# Reading an Acidic Surface: A Nanobody Against a Nucleotidyltransferase-Family Protein

The target is a nucleotidyltransferase-family protein from Desulfonatronum, and the sequence used may be only one domain of it. Enzymes of this family transfer nucleotide groups onto other molecules. All structures and binding effects described here are computed predictions, not laboratory findings.

Target sequence: MIEATTIDPATMQRYRETAKRRFDALARQRDERRTKAWEVAHAAGELLRRRFHARMVWVFGSLLQDGLFHDHSDVDVAALGLRQEDILKAVAAVTSLDSDISVDLVIFEDAPKSLRQIIQAEGRPV

The binder is a nanobody of 114 residues, numbered sequentially along the chain rather than by an antibody scheme.

Starting binder sequence: QVQLVESGGGLVQAGGSLRLSCAASGSILSIRAMGWYRQAPGKQRELVAAILIGGSTEYADSVKGRFTLSRDNAKNTVYLQMNSLKPEDTAVYYCNVLSSRRYWGQGTQVTVSS

Predicted structure:
């Protein structure tokens, strides 16, 4: 007796094609999210420099590394030179830039030394 | 998946104190900036206190000097000590990572009676 799920070449090929289409769709979604994340990162940099007078803004972390920016990854941004009285307002503003892409703002002066070194060595100014 | 649970709210008379707690799953709190938000009826949710990477704390002008945020990394918990409470502080209080606005817990109700 042959079960309904017994493999034949045509049925097997349809399964593979379905799996490939699903894989390709997920890859396109990730690429689109990464593109949007860069747009949000640039918007955060402009906001921090122009409204909050940051002297330097960097993007760092997973957005800079191929294949490490996932569906739930945040955009990591560091700012140097924010005035103390503006910090909470700056945090609120950058975290409100996009409903899907979240920005994780690091105050450069307050970061641990090891993180500051990584940002300076590997971060991308924006 | 991050799970955040707020607690410690209640009814208190003006001038009183409450301590809110925000417990997180995993060790996310030790490496992420965290904040307390509040939302009064008919108002937008607002950030009132934040603890940043590096441990510094920041406060909205309306609560500065009255609210104190602290973090216990060993317990993966953030606290909000609220002193000299005013009726204007009445709201549902939420904690969240500062970079993840899409997920909100149930919050904890704080009601300050005159």
């Amino acid at each position: 007796m042959i079960e309904a799920t017994t493999i034949d070449p045509a049925t097997m090929q349809r399964y593979r094609e379905t799996a490939k289409r699903r894989f390709d769709a997920l890859a396109r979604q990730r690429d689109e999210r990464r593109t949007k994340a860069w747009e949000v990162a640039h918007a955060a940099g402009e906001l921090l420099r122009r409204r909050f007078h940051a002297r330097m803004v960097w993007v760092f972390g997973s957005l800079l590394q191929d294949g490490l920016f996932h569906d739930h990854s945040d955009v990591d941004v560091a700012a140097l030179g924010l005035r103390q009285e503006d910090i909470l307002k700056a945090v609120a503003a950058v975290t409100s830039l996009d409903s899907d892409i979240s920005v994780d703002l690091v105050i450069f002066e307050d970061a641990p030394k090891s993180l500051r070194q990584i940002i300076q060595a590997e971060g991308r100014p924006v | 998946q991050v799970q955040l649970v707020e607690s410690g709210g209640g009814l208190v008379q003006a001038g009183g104190s409450l301590r809110l707690s925000c417990a997180a799953s995993g060790s996310i709190l030790s490496i992420r900036a965290m904040g307390w938000y509040r939302q009064a009826p008919g108002k937008q949710r607002e950030l009132v206190a934040a603890i940043l990477i590096g441990g510094s704390t920041e406060y909205a002008d309306s609560v500065k000097g009255r609210f104190t945020l602290s973090r216990d990394n060993a317990k993966n918990t953030v606290y909000l000590q609220m002193n000299s409470l005013k009726p204007e502080d009445t709201a549902v209080y939420y904690c969240n990572v500062l970079s993840s606005r899409r997920y909100w817990g149930q919050g904890t109700q704080v009601t300050v009676s005159s």

The site combined two kinds of surface. One was acidic, with target residues Asp74, Asp76 and Asp104 close together and Asp100 and Asp110 further out. The other was greasy, built from target Ile87, Leu88, Val91 and Ala92 on a helix and Ile107 on a strand. In the starting model, binder Arg32 (CDR1) formed salt bridges with Asp74 and Asp104. Binder Leu47 (framework), Leu52 (CDR2) and Leu98 (CDR3) covered greasy residues. Binder Glu58 (CDR2) hydrogen-bonded to Gln84, and Arg102 (CDR3) paired with Asp100. Each candidate below was compared with the template, meaning the best design so far.

## 1. Ala33 to Asn, Ile53 to Arg, Arg102 to Gln

With Ala33 to Asn, Ile53 to Arg and Arg102 to Gln together, the candidate was probably a tighter binder than the template. Ala33 (CDR1) had made no steady contact; Asn33 hydrogen-bonded to target Asp104 and the backbone of Leu105. Ile53 (CDR2) had only grazed Asp104 and Val106, whereas Arg53 formed salt bridges with Asp76 and Asp104. Gln102 gave up the salt bridge to Asp100. New polar and charged partners for the acidic patch may explain the gain, though the swaps were not separated. All three were carried forward.

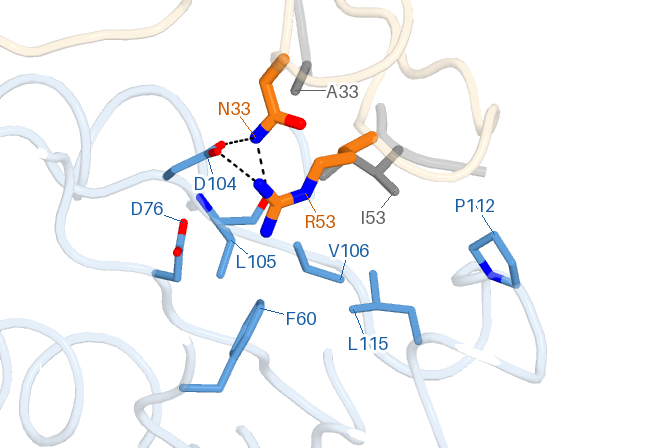
Close-up of Ile53 to Arg and Ala33 to Asn, with the old side chains gray, the new ones orange and target residues including Asp76, Asp104 and Leu105 blue. Only one of the repeated predictions is pictured each time, with dashes for its possible hydrogen bonds; some don't hold up in repeat predictions, and the text doesn't count them.

## 2. Arg53 to Ile

Introduced into the template, Arg53 to Ile was predicted to give a plainly compromised affinity. Arg53 had bridged target Asp76 and Asp104. The model offered no reliable placement for Ile53, so its new surroundings are unknown. Isoleucine has no charge to offer two aspartates, which probably accounts for the loss. Since this swap stood alone, it isolates the value of Arg53, and the template kept its arginine.

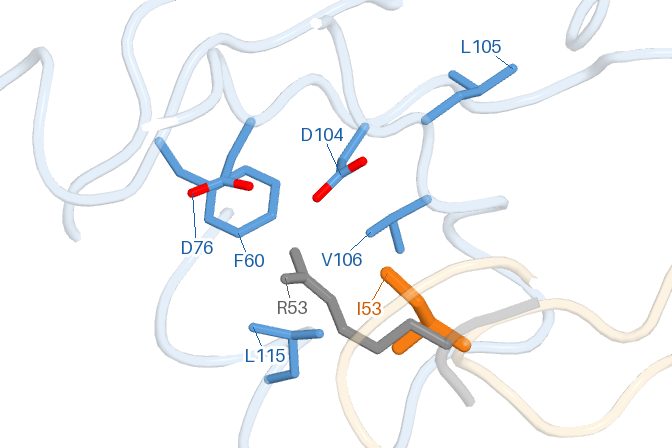
Close-up of Arg53 to Ile, with target residues including Asp76, Asp104 and Val106.

## 3. Arg53 to Val

If Arg53 was swapped to Val, binding to the target was likely to be much poorer. The same salt bridges to target Asp76 and Asp104 were at stake, and again the pose was too uncertain to show what Val53 touched. Valine is uncharged and shorter than arginine, so it could not be expected to replace those ionic contacts. The template was unchanged.

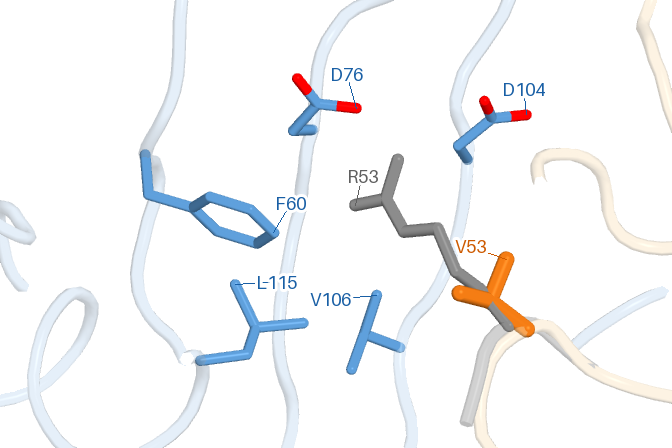
Close-up of Arg53 to Val, with target residues including Asp76, Asp104 and Val106.

## 4. Ile31 to Val, Leu52 to Phe, Tyr59 to Phe

As a result of Ile31 to Val, Leu52 to Phe and Tyr59 to Phe, predicted affinity toward the target was neither gained nor lost. Residue 31 (CDR1) had no steady contact before or after. At position 52, leucine had lain against target Val91 and Ile107; phenylalanine lay against Ile87 and Val91. Residue 59 (CDR2) brushed Leu88 either way. One greasy side chain replacing another on a greasy patch fits the even result. Hydrogen bonds from Glu58 and from the Ser100 backbone also disappeared, and the contacts do not show why that cost nothing. The template stayed as it was.

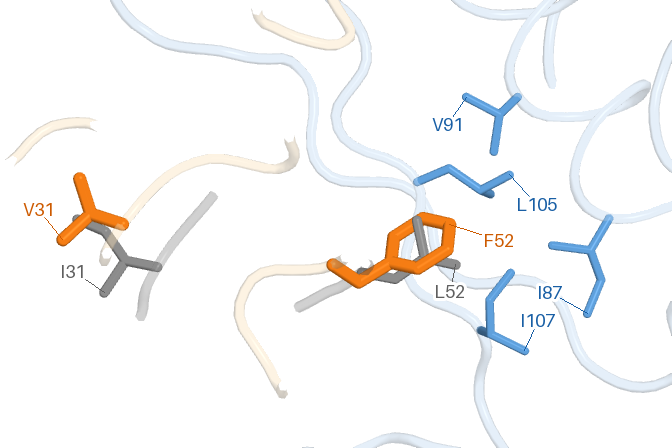
Close-up of Leu52 to Phe and Ile31 to Val, with target residues Ile87, Val91, Leu105 and Ile107.

## 5. Gly54 to Ala, Leu98 to Phe, Ser100 to Glu

With Gly54 to Ala, Leu98 to Phe and Ser100 to Glu, the candidate was probably far looser than the template. Gly54 (CDR2) had lightly touched target Asp110, Ala111 and Pro112, while Leu98 had rested on Val91. Ser100 (CDR3) had been busier: its side chain hydrogen-bonded to the backbones of Thr95, Asp98 and Ile101, and its own backbone to Ser102. No trustworthy pose emerged for the new residues. A negative glutamate near so many aspartates is a plausible problem, but the three swaps cannot be told apart. None was kept.

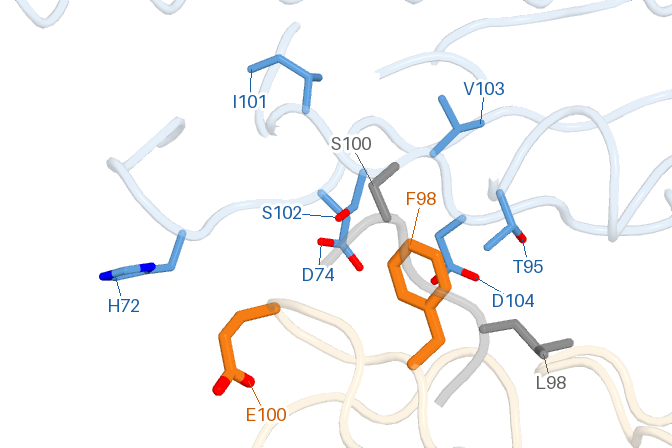
Close-up of Ser100 to Glu and Leu98 to Phe, the variant laid onto the earlier design's pose, with target residues including Asp74, Thr95 and Ser102.

## 6. Asn33 to Pro, Gly54 to Ser, Glu58 to Asp

Introduced into the template, Asn33 to Pro, Gly54 to Ser and Glu58 to Asp were predicted to leave affinity severely compromised. Asn33 had hydrogen-bonded to target Asp104 and the backbone of Leu105, and Gly54 had made slight contacts around Asp110. Glu58 had hydrogen-bonded to Gln84 and covered Ile87 and Leu88, despite sitting near the like charge of Asp110. The new placements were unresolved. Proline lacks the polar side-chain group that asparagine used, one possible reason among three mixed swaps. The template went on unaltered.

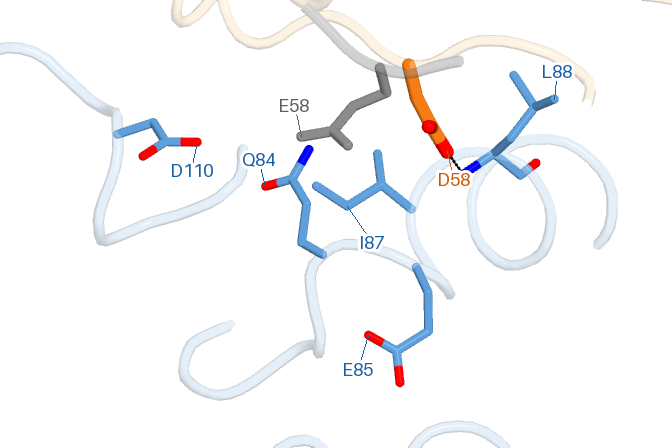
Close-up of Glu58 to Asp, with target residues Gln84, Glu85, Ile87, Leu88 and Asp110.

## 7. Asn33 to Leu, Gly54 to Pro

If Asn33 was swapped to Leu and Gly54 to Pro, binding to the target was likely to be much poorer. Asn33 again stood to lose its hydrogen bonds to target Asp104 and the Leu105 backbone, and Gly54 its faint contacts with Asp110, Ala111 and Pro112. The model could not place either new residue with confidence. Leucine cannot hydrogen-bond through its side chain, which may have mattered, but the proline could equally be to blame. Neither swap was adopted.

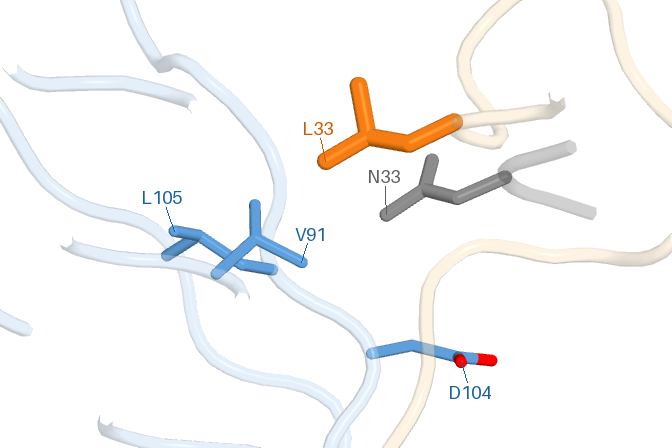
Close-up of Asn33 to Leu, with target residues Val91, Asp104 and Leu105.

## 8. Ala50 to Met, Leu98 to Tyr, Ser100 to Glu

As a result of Ala50 to Met, Leu98 to Tyr and Ser100 to Glu, predicted affinity toward the target was largely lost. Ala50 (CDR2) had only skimmed target Leu88, and Leu98 had covered Val91. Ser100 had held its hydrogen bonds to the 95–102 stretch. The new arrangement was left undefined. Added negative charge at position 100 is again a reasonable suspect, yet the larger side chains at 50 and 98 changed at the same time. The template remained in place.

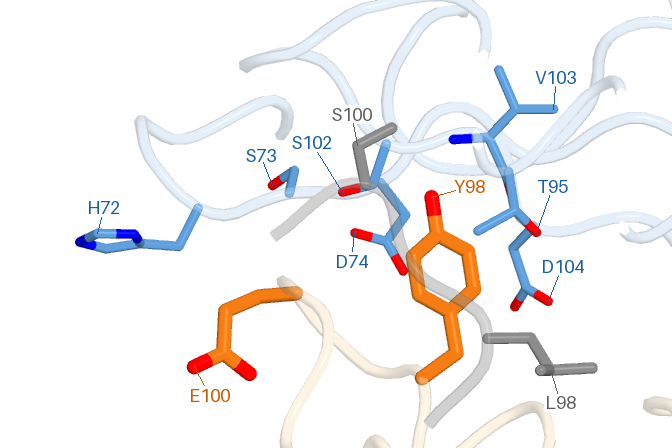
Close-up of Ser100 to Glu and Leu98 to Tyr, the variant laid onto the earlier design's pose, with target residues including Asp74, Thr95 and Ser102.

## 9. Arg53 to Tyr

With Arg53 to Tyr, the candidate was probably a looser binder than the template, by a plain margin. Arg53's salt bridges to target Asp76 and Asp104 were once more what the swap put at risk, and Tyr53 had no dependable pose. Tyrosine is large and can hydrogen-bond, but it carries no positive charge, which seems to be what this acidic pair rewards. Arg53 was retained.

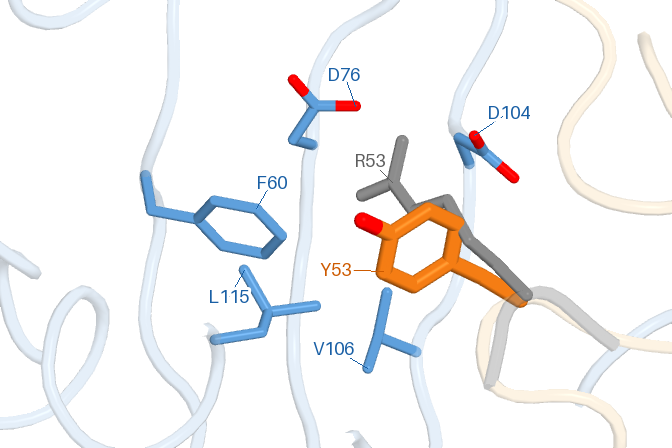
Close-up of Arg53 to Tyr, with target residues including Asp76, Asp104 and Val106.

## 10. Leu52 to Phe, Glu58 to Leu, Tyr59 to Arg

Introduced into the template, Leu52 to Phe, Glu58 to Leu and Tyr59 to Arg were predicted to leave affinity severely compromised. Leu52 had lain on target Val91 and Ile107, Glu58 had hydrogen-bonded to Gln84, and Tyr59 had merely grazed Leu88. No reliable contacts were available for the replacements. Leucine at 58 could not have kept a side-chain hydrogen bond, and arginine at 59 put charge beside a greasy residue; either might have contributed. The template was not changed.

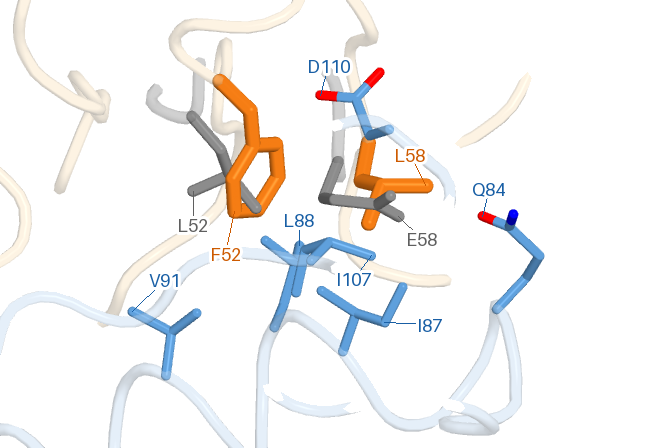
Close-up of Glu58 to Leu and Leu52 to Phe, with target residues including Gln84, Leu88 and Asp110.

## 11. Leu98 to Met

If Leu98 was swapped to Met, binding to the target was likely to be comparable. Both side chains rested on target Val91, and both are greasy and of similar size, which probably explains the tie. Binder Arg101 also moved out of the neighborhood of target Arg33, with no visible benefit. Leu98 stayed in the template.

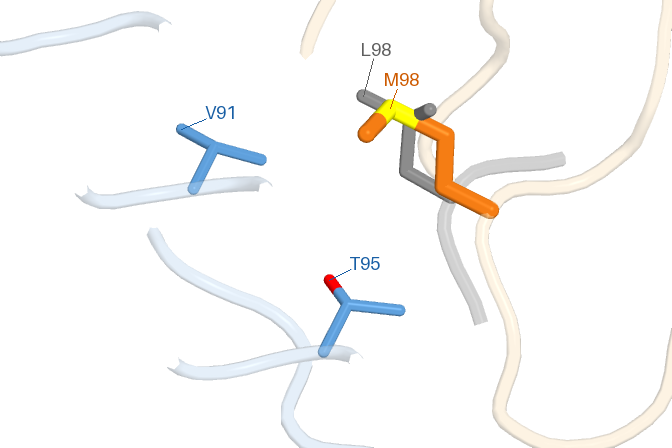
Close-up of Leu98 to Met, with target residues Val91 and Thr95.

## 12. Gly54 to Ala, Arg101 to Lys

As a result of Gly54 to Ala and Arg101 to Lys, predicted affinity toward the target was gained. Ala54 kept light contact with target Asp110 and Pro112. Arg101 (CDR3) had formed a salt bridge with Asp100 while sitting near the like charge of Arg33; Lys101 made only passing contact with Ser99 and Asp100. Several hydrogen bonds were lost elsewhere, including Glu58 to Gln84. The contacts therefore do not explain the improvement, nor which swap supplied it. Both entered the template.

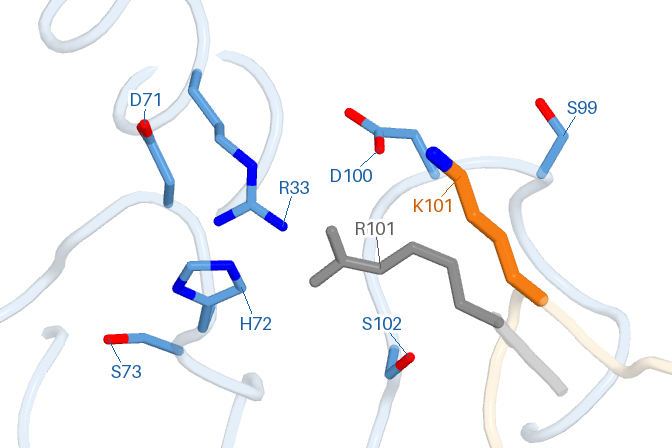
Close-up of Arg101 to Lys, with target residues including Arg33, Ser99 and Asp100.

## 13. Ser100 to Asn

With Ser100 to Asn, the candidate was probably far looser than the template. Ser100 had nestled against target Ser99, Asp100 and Ser102, with side-chain hydrogen bonds to Ser102 and the Asp100 backbone, and a further one from its own backbone to Ser102. Asn100 made only slight contact with Ser102. Asparagine is also polar, so its greater size may be what this close-fitting spot could not accept. Ser100 was kept.

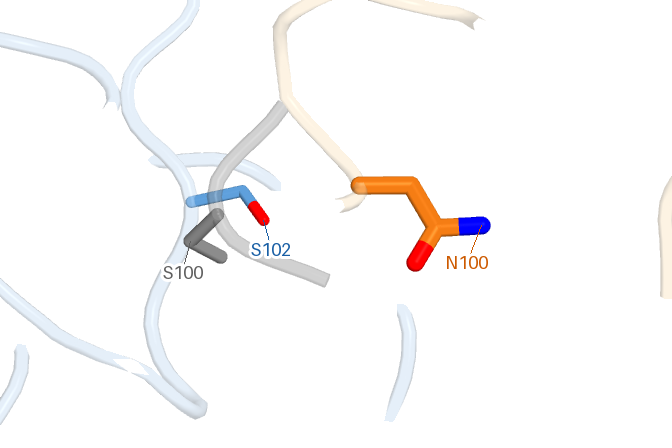
Close-up of Ser100 to Asn, the old binder laid onto the new pose, with target residue Ser102.

## 14. Glu58 to Tyr

Introduced into the template, Glu58 to Tyr was predicted to give a greatly improved affinity. Glu58 had lain on target Ile87 and Leu88 with its negative charge near that of Asp110. Tyr58 lay on Ile87 and Ile107 and hydrogen-bonded to Asp110. A neutral aromatic side chain able to do both jobs probably suits this mixed surface better than an acid. The swap was made alone, so the gain belongs to it, and Tyr58 joined the template.

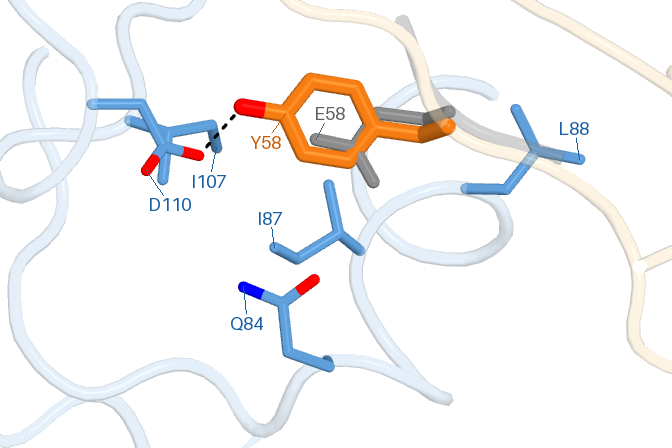
Close-up of Glu58 to Tyr, with target residues Gln84, Ile87, Leu88, Ile107 and Asp110.

## 15. Arg53 to Gln, Tyr58 to Phe, Ser99 to Leu

If Arg53 was swapped to Gln, Tyr58 to Phe and Ser99 to Leu, binding to the target was likely to be much poorer. At risk were Arg53's salt bridges to target Asp76 and Asp104, Tyr58's hydrogen bond to Asp110, and faint contacts from Ser99 (CDR3) to Thr95 and Ser102. The new pose was not dependable. Glutamine is uncharged and phenylalanine has no hydroxyl, so both losses are plausible causes, though their shares are unknown. The template held.

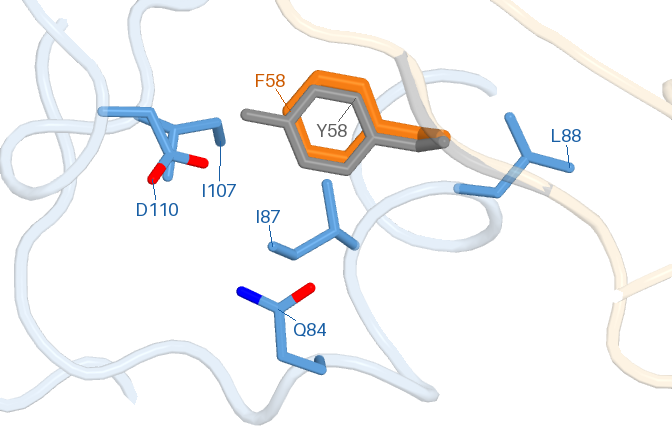
Close-up of Tyr58 to Phe, the variant laid onto the earlier design's pose, with target residues including Ile87, Ile107 and Asp110.

## 16. Arg53 to Met, Tyr59 to Val

As a result of Arg53 to Met and Tyr59 to Val, predicted affinity toward the target was largely lost. Here the pose was clear: Met53 lay against target Val106 instead of bridging Asp76 and Asp104, while Val59 skimmed Leu88 as Tyr59 had. Asn33 also lost its hydrogen bond to Asp104. Arg32 gained a salt bridge to Asp104, evidently without making up the difference. Loss of the positive charge at 53 is the likeliest reason. Neither swap was kept.

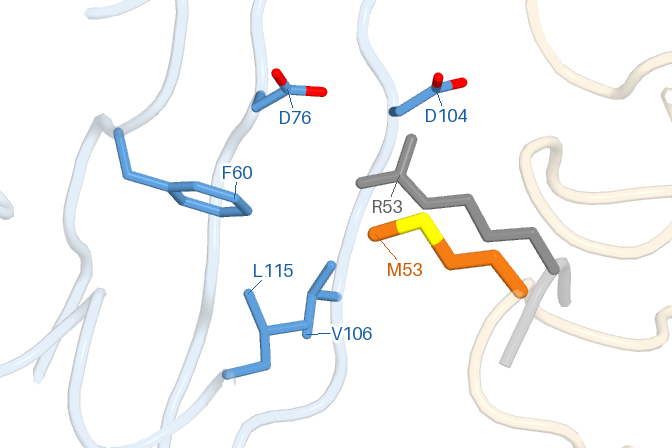
Close-up of Arg53 to Met, with target residues including Asp76, Asp104 and Val106.

## 17. Tyr58 to Leu, Tyr59 to Leu

With Tyr58 to Leu and Tyr59 to Leu, the candidate was probably far looser than the template. Leu58 covered target Ile87 and Leu88 but had no hydrogen bond to Asp110, although binder Ser56 picked one up. Leu59 touched Leu88 as lightly as before. Ser100 also lost contacts with Asp100 and Ser102. Greasy cover without tyrosine's polar group was probably not enough at 58. Both tyrosines stayed.

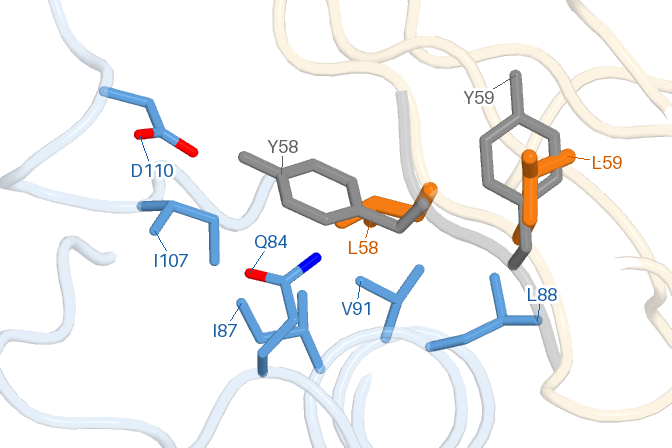
Close-up of Tyr58 to Leu and Tyr59 to Leu, with target residues including Ile87, Leu88 and Asp110.

## 18. Ser56 to Asn, Leu98 to His

Introduced into the template, Ser56 to Asn and Leu98 to His were predicted to give a plainly compromised affinity. Asn56 (CDR2) settled more fully against target Asp110 than Ser56 had. Leu98 had made light contact with Val91 and Thr95; His98 instead touched Ser102 and Val103, and Ser100 no longer lay against Ser102. A more polar side chain at 98 may have suited the greasy Val91 less well, but the pair was not separated. The template was left alone.

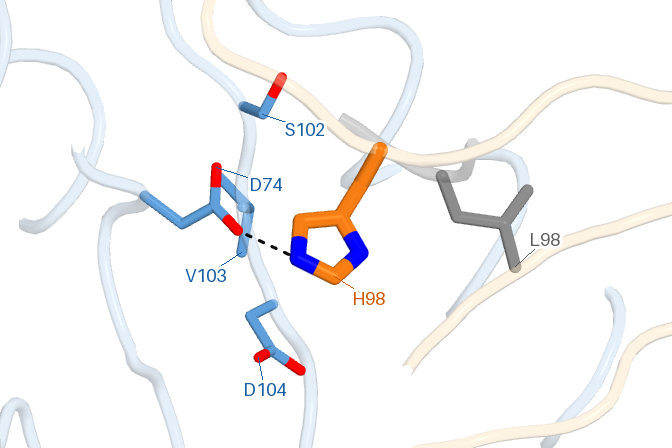
Close-up of Leu98 to His, the old binder laid onto the new pose, with target residues Asp74, Ser102, Val103 and Asp104.

## The best design

The best design was the template set by Glu58 to Tyr, carrying Asn33, Arg53, Ala54, Tyr58, Lys101 and Gln102. It was predicted to bind far better than the starting binder.

Final binder sequence: QVQLVESGGGLVQAGGSLRLSCAASGSILSIRNMGWYRQAPGKQRELVAAILRAGSTYYADSVKGRFTLSRDNAKNTVYLQMNSLKPEDTAVYYCNVLSSKQYWGQGTQVTVSS

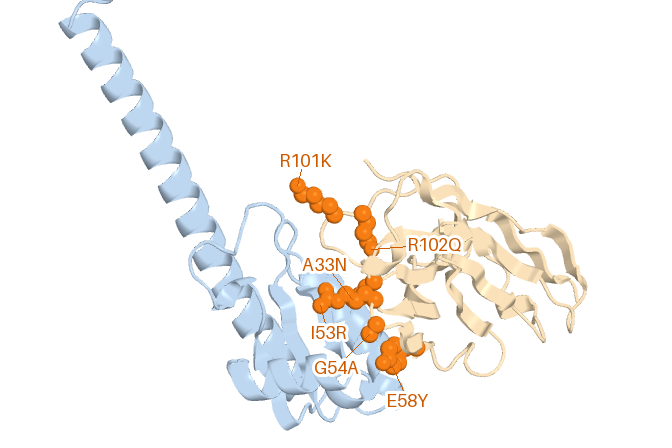
The whole final complex, with the target pale blue, the binder pale orange and the side chains that differ from the start shown as orange spheres.

## What this target wants from a binder

The predictions favor a positive charge at binder position 53, facing target Asp76 and Asp104. Ile, Val and Tyr each did worse there alone, and Gln and Met did worse in company. They also favor tyrosine at 58, which joins greasy contact with Ile87 and Ile107 to a hydrogen bond with Asp110. Glutamate was clearly inferior, while Asp, Leu and Phe failed only alongside other swaps.

At position 100, a small serine is favored beside target Ser99, Asp100 and Ser102. Asparagine alone was much worse, and glutamate appeared only in poor combinations. Asn33, reaching Asp104, looks useful, but its gain and its failed replacements all came in mixed sets. Position 98 accepts Leu or Met near Val91; Phe, Tyr and His are doubtful there. Arg32, facing Asp74, and Leu47, on Leu88 and Ala92, were never varied, so their worth is inferred from contacts alone.

What the predictions advise against, then, is removing the positive charge at 53, crowding position 100, and placing an acid at 58 near Asp110. Ala54 and Lys101 arrived together in an improved design, for reasons the contacts leave open.